# Reading the interface of a minibinder against cytidylate kinase

The starting design is a 78-residue, three-helix minibinder aimed at cytidylate kinase from Methanocaldococcus jannaschii.

Target sequence: MIITIGGLPGTGTTTIAKMIAEKYNLRHVCAGFIFREMAKEMGMDLQEFSKYAEQHKEIDEEIDRRQVEIAKQGNVVLEGRLAAWMLLKNGIKPDLTIWFKAPLEVRAERISKRENIDKDVALKKMIEREASEKKRYKEIYNIDLDDLSIYDLVIDTSKWDVEGVFNIVSSAIDNLKK

Starting binder: MDPEKVLEDMQKEADAIDKQEYDEEALQDLLDEIYDKRKFGSKYFTEEEKEEFYEFLKRFSKIYDKKEEEYEEKKAAQ

Computed backbone of the complex, before any changes:
Amino acid sequence: MIITIGGLPGTGTTTIAKMIAEKYNLRHVCAGFIFREMAKEMGMDLQEFSKYAEQHKEIDEEIDRRQVEIAKQGNVVLEGRLAAWMLLKNGIKPDLTIWFKAPLEVRAERISKRENIDKDVALKKMIEREASEKKRYKEIYNIDLDDLSIYDLVIDTSKWDVEGVFNIVSSAIDNLKK
Amino acid sequence: MDPEKVLEDMQKEADAIDKQEYDEEALQDLLDEIYDKRKFGSKYFTEEEKEEFYEFLKRFSKIYDKKEEEYEEKKAAQ
């Protein structure tokens, strides 16, 4: 079973991905996790490994390759904004591709509370970050992050609490055609 | 995008994480931002800003390890 969960900041992707991985006995993976795990394998902290990776450009290719290889083994929840695109571009068809969204104001309020910053500060930060990421993903990977056509399920996570979103995703998994 | 502002924002995020109970969503979101900025940020950082970023990574690495250890200790005590 290969599942992807992506979404914008403040939509709750990590929380749900973790809960689904636990319920269905799947491995939960994202690029940041792989990066940190590789640092540990080499006996380095994030500073040391980042300096190492600067001088060894093959590391970034290895991080992408590890995500694809883990997904090929199956029993995975691959989390990330580019997760579904990465698998499809590498000829892997996930069993379920999921995107989380929420209104910008809702996401800004969640980030404001999490980081203990004014909502207007959070809003500005999010707009700038999302615009920068969207531009970069188009330029480097030729991926339009606004193209949601690859997702089997698009959920507005502002409509339900965590348990509600978890139950919706669980129902989608349980009812997949065999 | 202002690199100095980005660095300040990431430091504030890490401070918030350090002061709160284990929040895997917050840790993952910041780790993913760090990964992105490490991979693509070198073309935007001056050498001085890059050193500031590396100093931040050392501090965040310690915060992440501490929060994980605290979480695993609580989980094992259940």

The binder's helix 2 runs across the target, from T14 and K18 past F35 to Y141. Helix 3 lies along the target's L46 to E54 stretch and reaches R36, while helix 1 sits by target E115 and K125.

All structures and outcomes here come from computation, and none has been confirmed by experiment. Each trial makes one or more swaps in the baseline, the best design so far, and is compared with it.

## Around the target's S50 and Y141

Trial 1 makes the swap R38L in the binder's helix 2, which is predicted to disfavor binding. The arginine lies against target F35 and S50 and forms a salt bridge with target D60. Leucine keeps the packing but has no charge to offer, so the lost bridge is the likely cost.

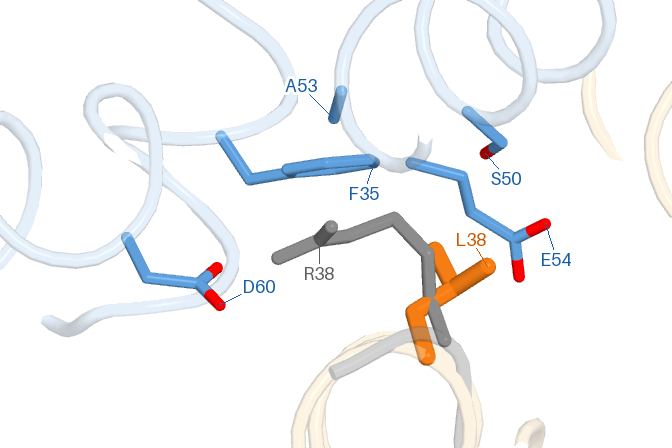
R38L near target F35, S50 and D60, with the old side chain in gray, the new one in orange and target residues in blue. In every panel, a dashed line is a polar contact in that particular model; the text counts only contacts that most of the models share.

For F40Y in trial 2, the predicted verdict is neutral. Either ring nestles against target R136, I140 and Y141, and tyrosine adds a hydrogen bond to Y141. The shared ring seems to matter more than the hydroxyl, and the baseline keeps phenylalanine.

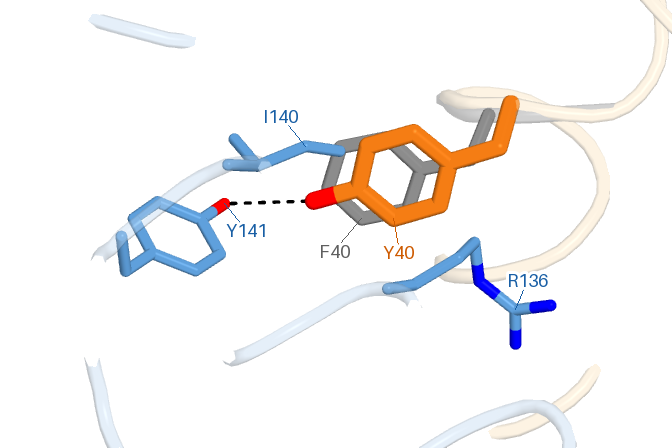
F40Y beside target R136, I140 and Y141.

Trial 3, Y54E, is a predicted loss for binding. This helix 3 tyrosine spreads over target Q47, S50 and K51, with hydrogen bonds to Q47 and to the target's own E54. Glutamate keeps only the packing against Q47 and brings a negative charge close to target E54. Lost surface and repulsion probably both contribute.

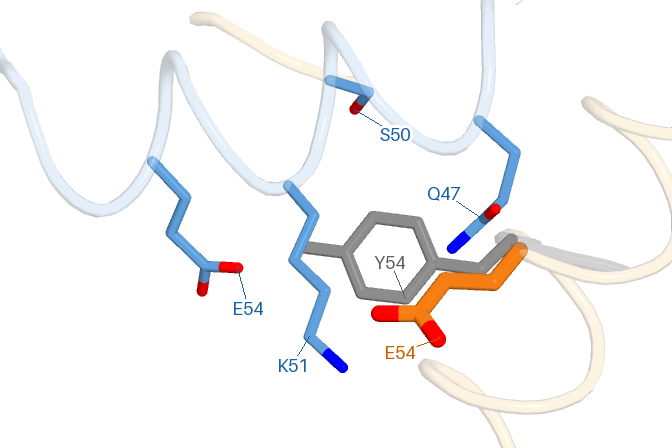
Y54E among target Q47, S50, K51 and E54.

## Helix 1 and the middle of helix 2

In trial 4, K5E + D29R + D32N renders the binder more potent in the prediction. Binder D32 only grazes target C30 and G32, whereas asparagine settles against C30 and hydrogen-bonds to the G32 backbone, a natural job for an amide. The binder's new E5 brushes target K125.

D29R looks unhelpful, since it gives up salt bridges to target R114 and R129 and puts a positive charge beside R114. No swap is tested alone, so the credit stays with the set, and all three enter the baseline.

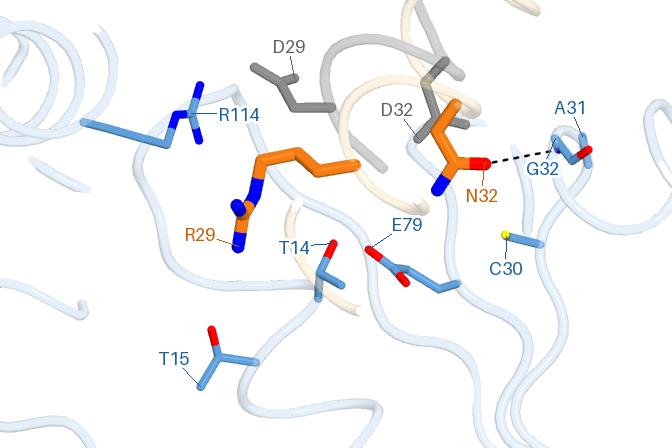
D29R and D32N with target T14, C30, G32 and R114.

With D36E in place in trial 5, predicted binding is about the same as for the baseline. Both acids hydrogen-bond to target Y137. The longer glutamate reaches a salt bridge with target R81 but also approaches target E133, so attraction and repulsion may cancel. D36 stays.

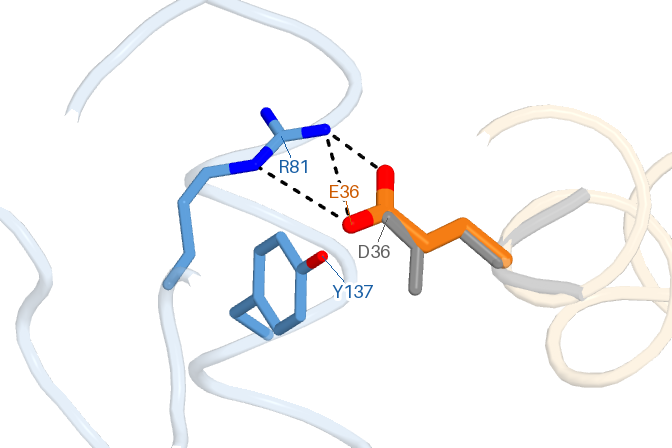
D36E beside target R81 and Y137.

Trial 6, R29S + L31K + F40Y, strongly disfavors binding in the model, which finds no reliable placement for the binder. There are thus no new contacts to read. F40Y was neutral on the earlier baseline, so suspicion falls on the others. Binder L31 normally rests against target G32, R36 and L46, where a lysine would plausibly be repelled by R36, but removing the binder's R29 could also matter.

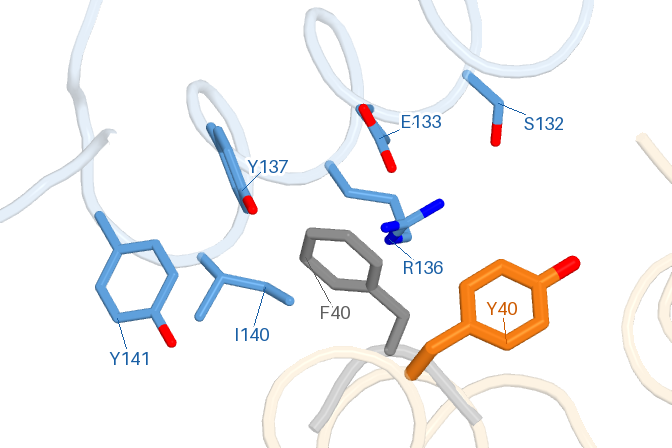
F40Y with target R136, Y137, I140 and Y141.

## Around the target's L46 and F35

For E5Q + K50R + S61H in trial 7, the computed verdict is unfavorable. Binder position 5 still only skims target K125, and arginine at 50 preserves the salt bridge to target E54. The clearest local change is at binder position 61, where histidine leans on target D45 and L46 but loses serine's hydrogen bond to the L46 backbone. That is a possible cause, though this trial cannot isolate it.

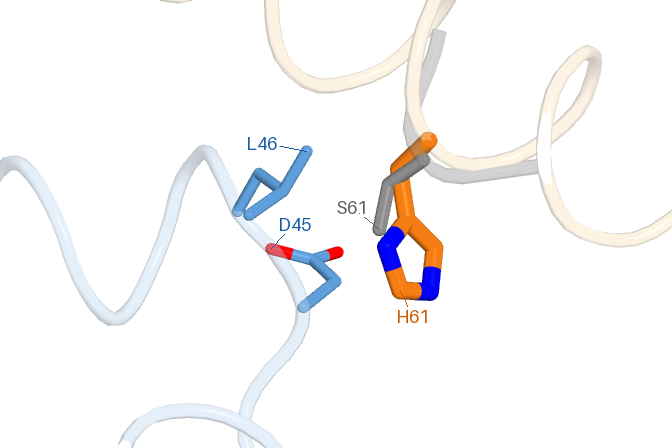
S61H next to target D45 and L46.

Trial 8, L31I, is binding-neutral in the prediction. Isoleucine meets the same target residues as leucine, G32, R36 and L46, suggesting that this spot accepts either shape of a medium-sized hydrophobic side chain. The baseline keeps leucine.

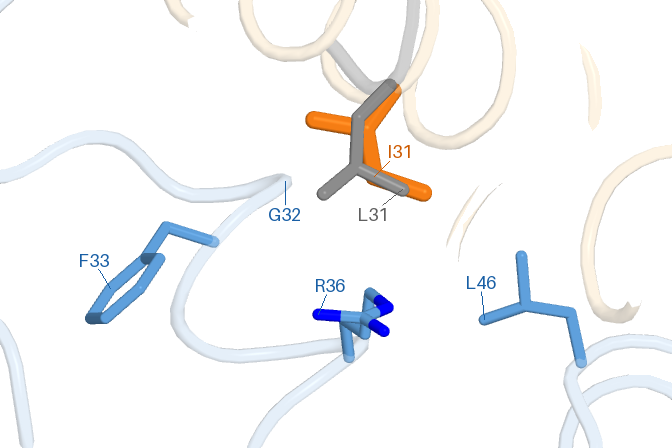
L31I among target G32, F33, R36 and L46.

In trial 9, R38A is expected to make the binder less potent. Alanine loses both the contact with target F35 and the bridge to D60, and scarcely reaches S50. Hydrogen bonds gained elsewhere, including one from binder Y35 to target D60, do not make up the difference. Leucine and alanine both lack arginine's positive tip, which supports a role for that charge.

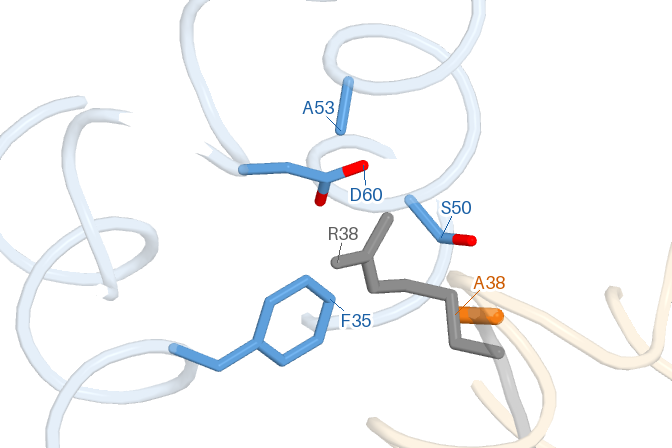
R38A near target F35, S50, A53 and D60.

## Helix 3 and the target's Q47 to E54 stretch

With E24Y + Y54E + F60I in trial 10, predicted binding is far weaker than for the baseline. Binder position 24 trades its salt bridge to target K18 for packing against K18 and H28 and a hydrogen bond to H28. Y54E again sheds contacts and faces the target's E54, while isoleucine at 60 hardly reaches target L46, which phenylalanine contacts well. Y54E already hurt alone, and the others may deepen the loss.

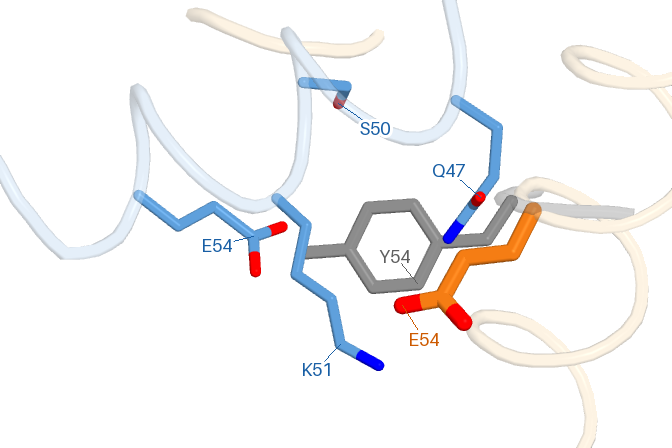
Y54E with target Q47, S50, K51 and E54.

Trial 11 shortens a helix 3 side chain with L57V, which is predicted to disfavor binding. Valine still touches target L46 and Q47, but neighboring packing slips: binder Y54 no longer rests against Q47, nor binder F60 against L46. Leucine's extra reach may keep this cluster seated, and valine is also a poorer helix former.

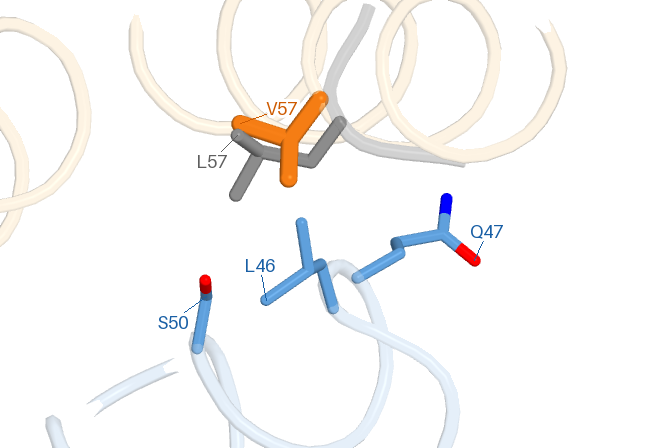
L57V beside target L46, Q47 and S50.

For Q28E + Y54F + S61M in trial 12, the predicted verdict is strongly unfavorable, and the binder has no trustworthy docked position. In the baseline, binder Q28 makes only glancing contact with target T14 and H28, while binder Y54 and S61 hydrogen-bond to target E54 and the L46 backbone. Removing both hydroxyls could loosen helix 3, though no modelled contacts are available to confirm it.

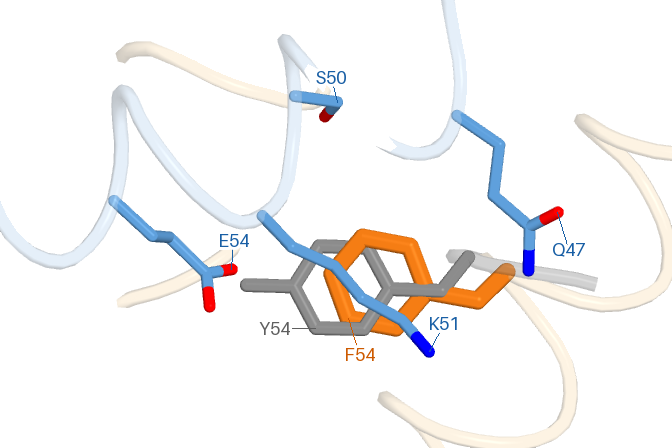
Y54F with target Q47, S50, K51 and E54.

Trial 13, D36N + Y54F + L57K, is a large predicted loss for binding. Asparagine at binder position 36 drops the hydrogen bond to target Y137. Phenylalanine at 54 touches target K51 and E54 but loses the tyrosine's hydrogen bonds and its hold on Q47 and S50. Lysine at 57 leaves target L46 and Q47 and finds no lasting partner. Helix 3 appears to lose much of its grip, although the blame cannot be divided among the swaps.

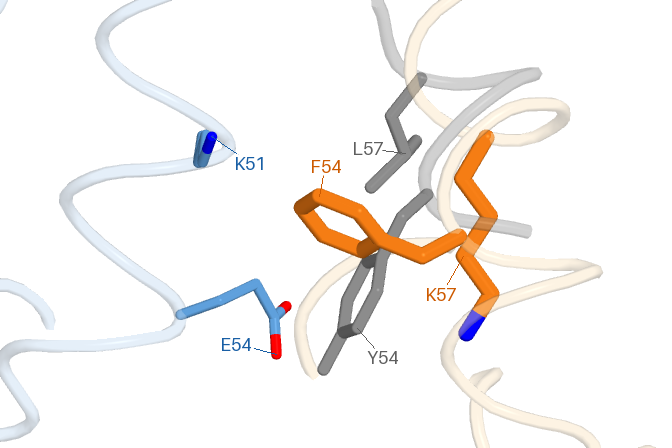
Y54F and L57K near target K51 and E54, with the old binder laid onto the new pose.

## Beside the target's E133 and D45

In trial 14, K37L renders the binder more potent in the model. This helix 2 lysine forms a salt bridge with target E133, while leucine has no consistent target contact. The gains appear in its neighbors: binder D36 presses against target Y137, binder K39 bridges to target D64, and binder F40 reaches target L82.

Helix 2 may seat better without the lysine's tether. That is only an inference, since the same K39 and F40 contacts appeared in trial 13 without rescuing it. K37L joins the baseline.

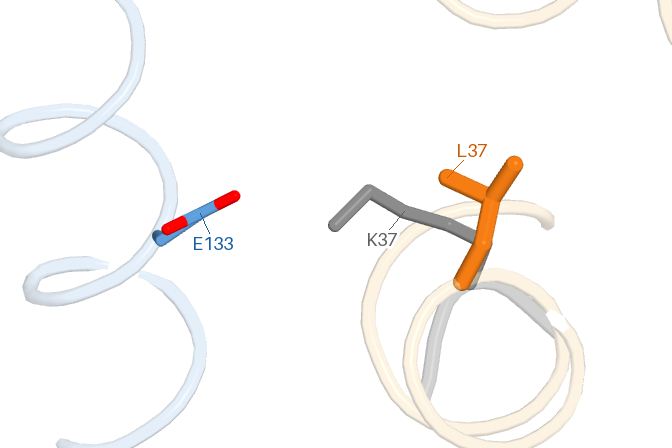
K37L near target E133.

With S61T in trial 15, binding is predicted to be weaker than for the baseline. Threonine keeps the hydrogen bond to the target's L46 backbone, but its packing moves from L46 to D45. The bond alone is apparently not enough, and serine's small size may matter too, which would fit the result with histidine.

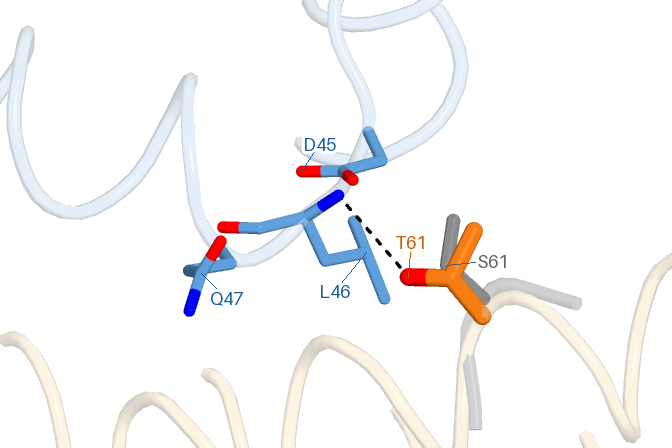
S61T beside target D45, L46 and Q47.

Trial 16, Q28D + D36E + F56I, disfavors binding in the prediction, and the binder shifts on the target. Its D28 gains a salt bridge to target K18 and touches target F33. Its E36 keeps the hydrogen bond to target Y137 but moves its packing to R81, close to the like charge of E133. Neither residue at binder position 56 holds a target contact, and binder F40 loses target L82. D36E was neutral earlier, and these contacts do not single out a cause.

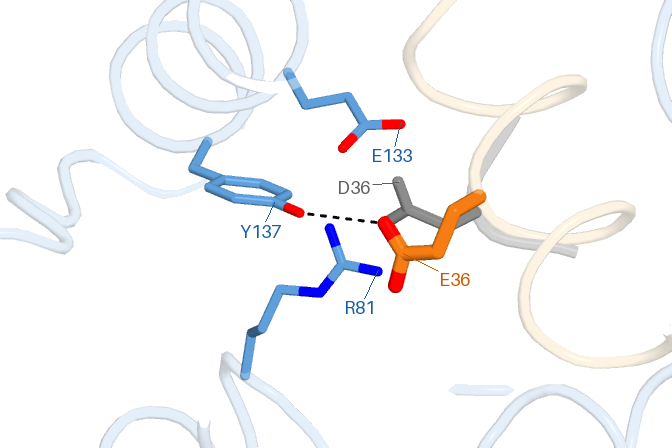
D36E with target R81, E133 and Y137.

## What this target wants

The best design is the baseline from trial 14, carrying K5E + D29R + D32N + K37L. It is predicted to bind better than the start, with a confidently modelled interface.

Final binder: MDPEEVLEDMQKEADAIDKQEYDEEALQRLLNEIYDLRKFGSKYFTEEEKEEFYEFLKRFSKIYDKKEEEYEEKKAAQ

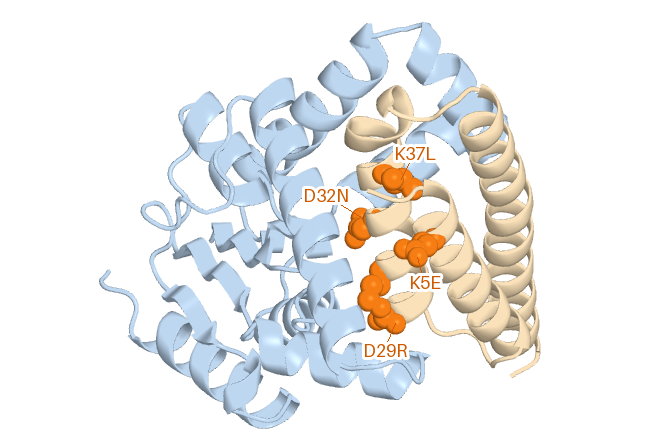
The final complex, with the target in pale blue, the binder in pale orange and side chains that differ from the start as orange spheres.

On the binder's helix 2, the predictions favor arginine at 38 to span target F35 and D60, and leucine over lysine at 37. They accept leucine or isoleucine at 31, phenylalanine or tyrosine at 40, and either acid at 36. Binder E5, R29 and N32 are supported only as a group. Binder E25, Y35 and K39 also make extensive contact, but were never varied.

On helix 3, the predictions favor tyrosine at 54, leucine at 57 and a small serine at 61, together clasping the target's L46 to E54 stretch, with binder F60 alongside. They argue against an acid facing target E54, a shorter side chain at 57, extra bulk at 61 and removing the charge at 38. Salt bridges need judging individually, since both improvements came while giving some up.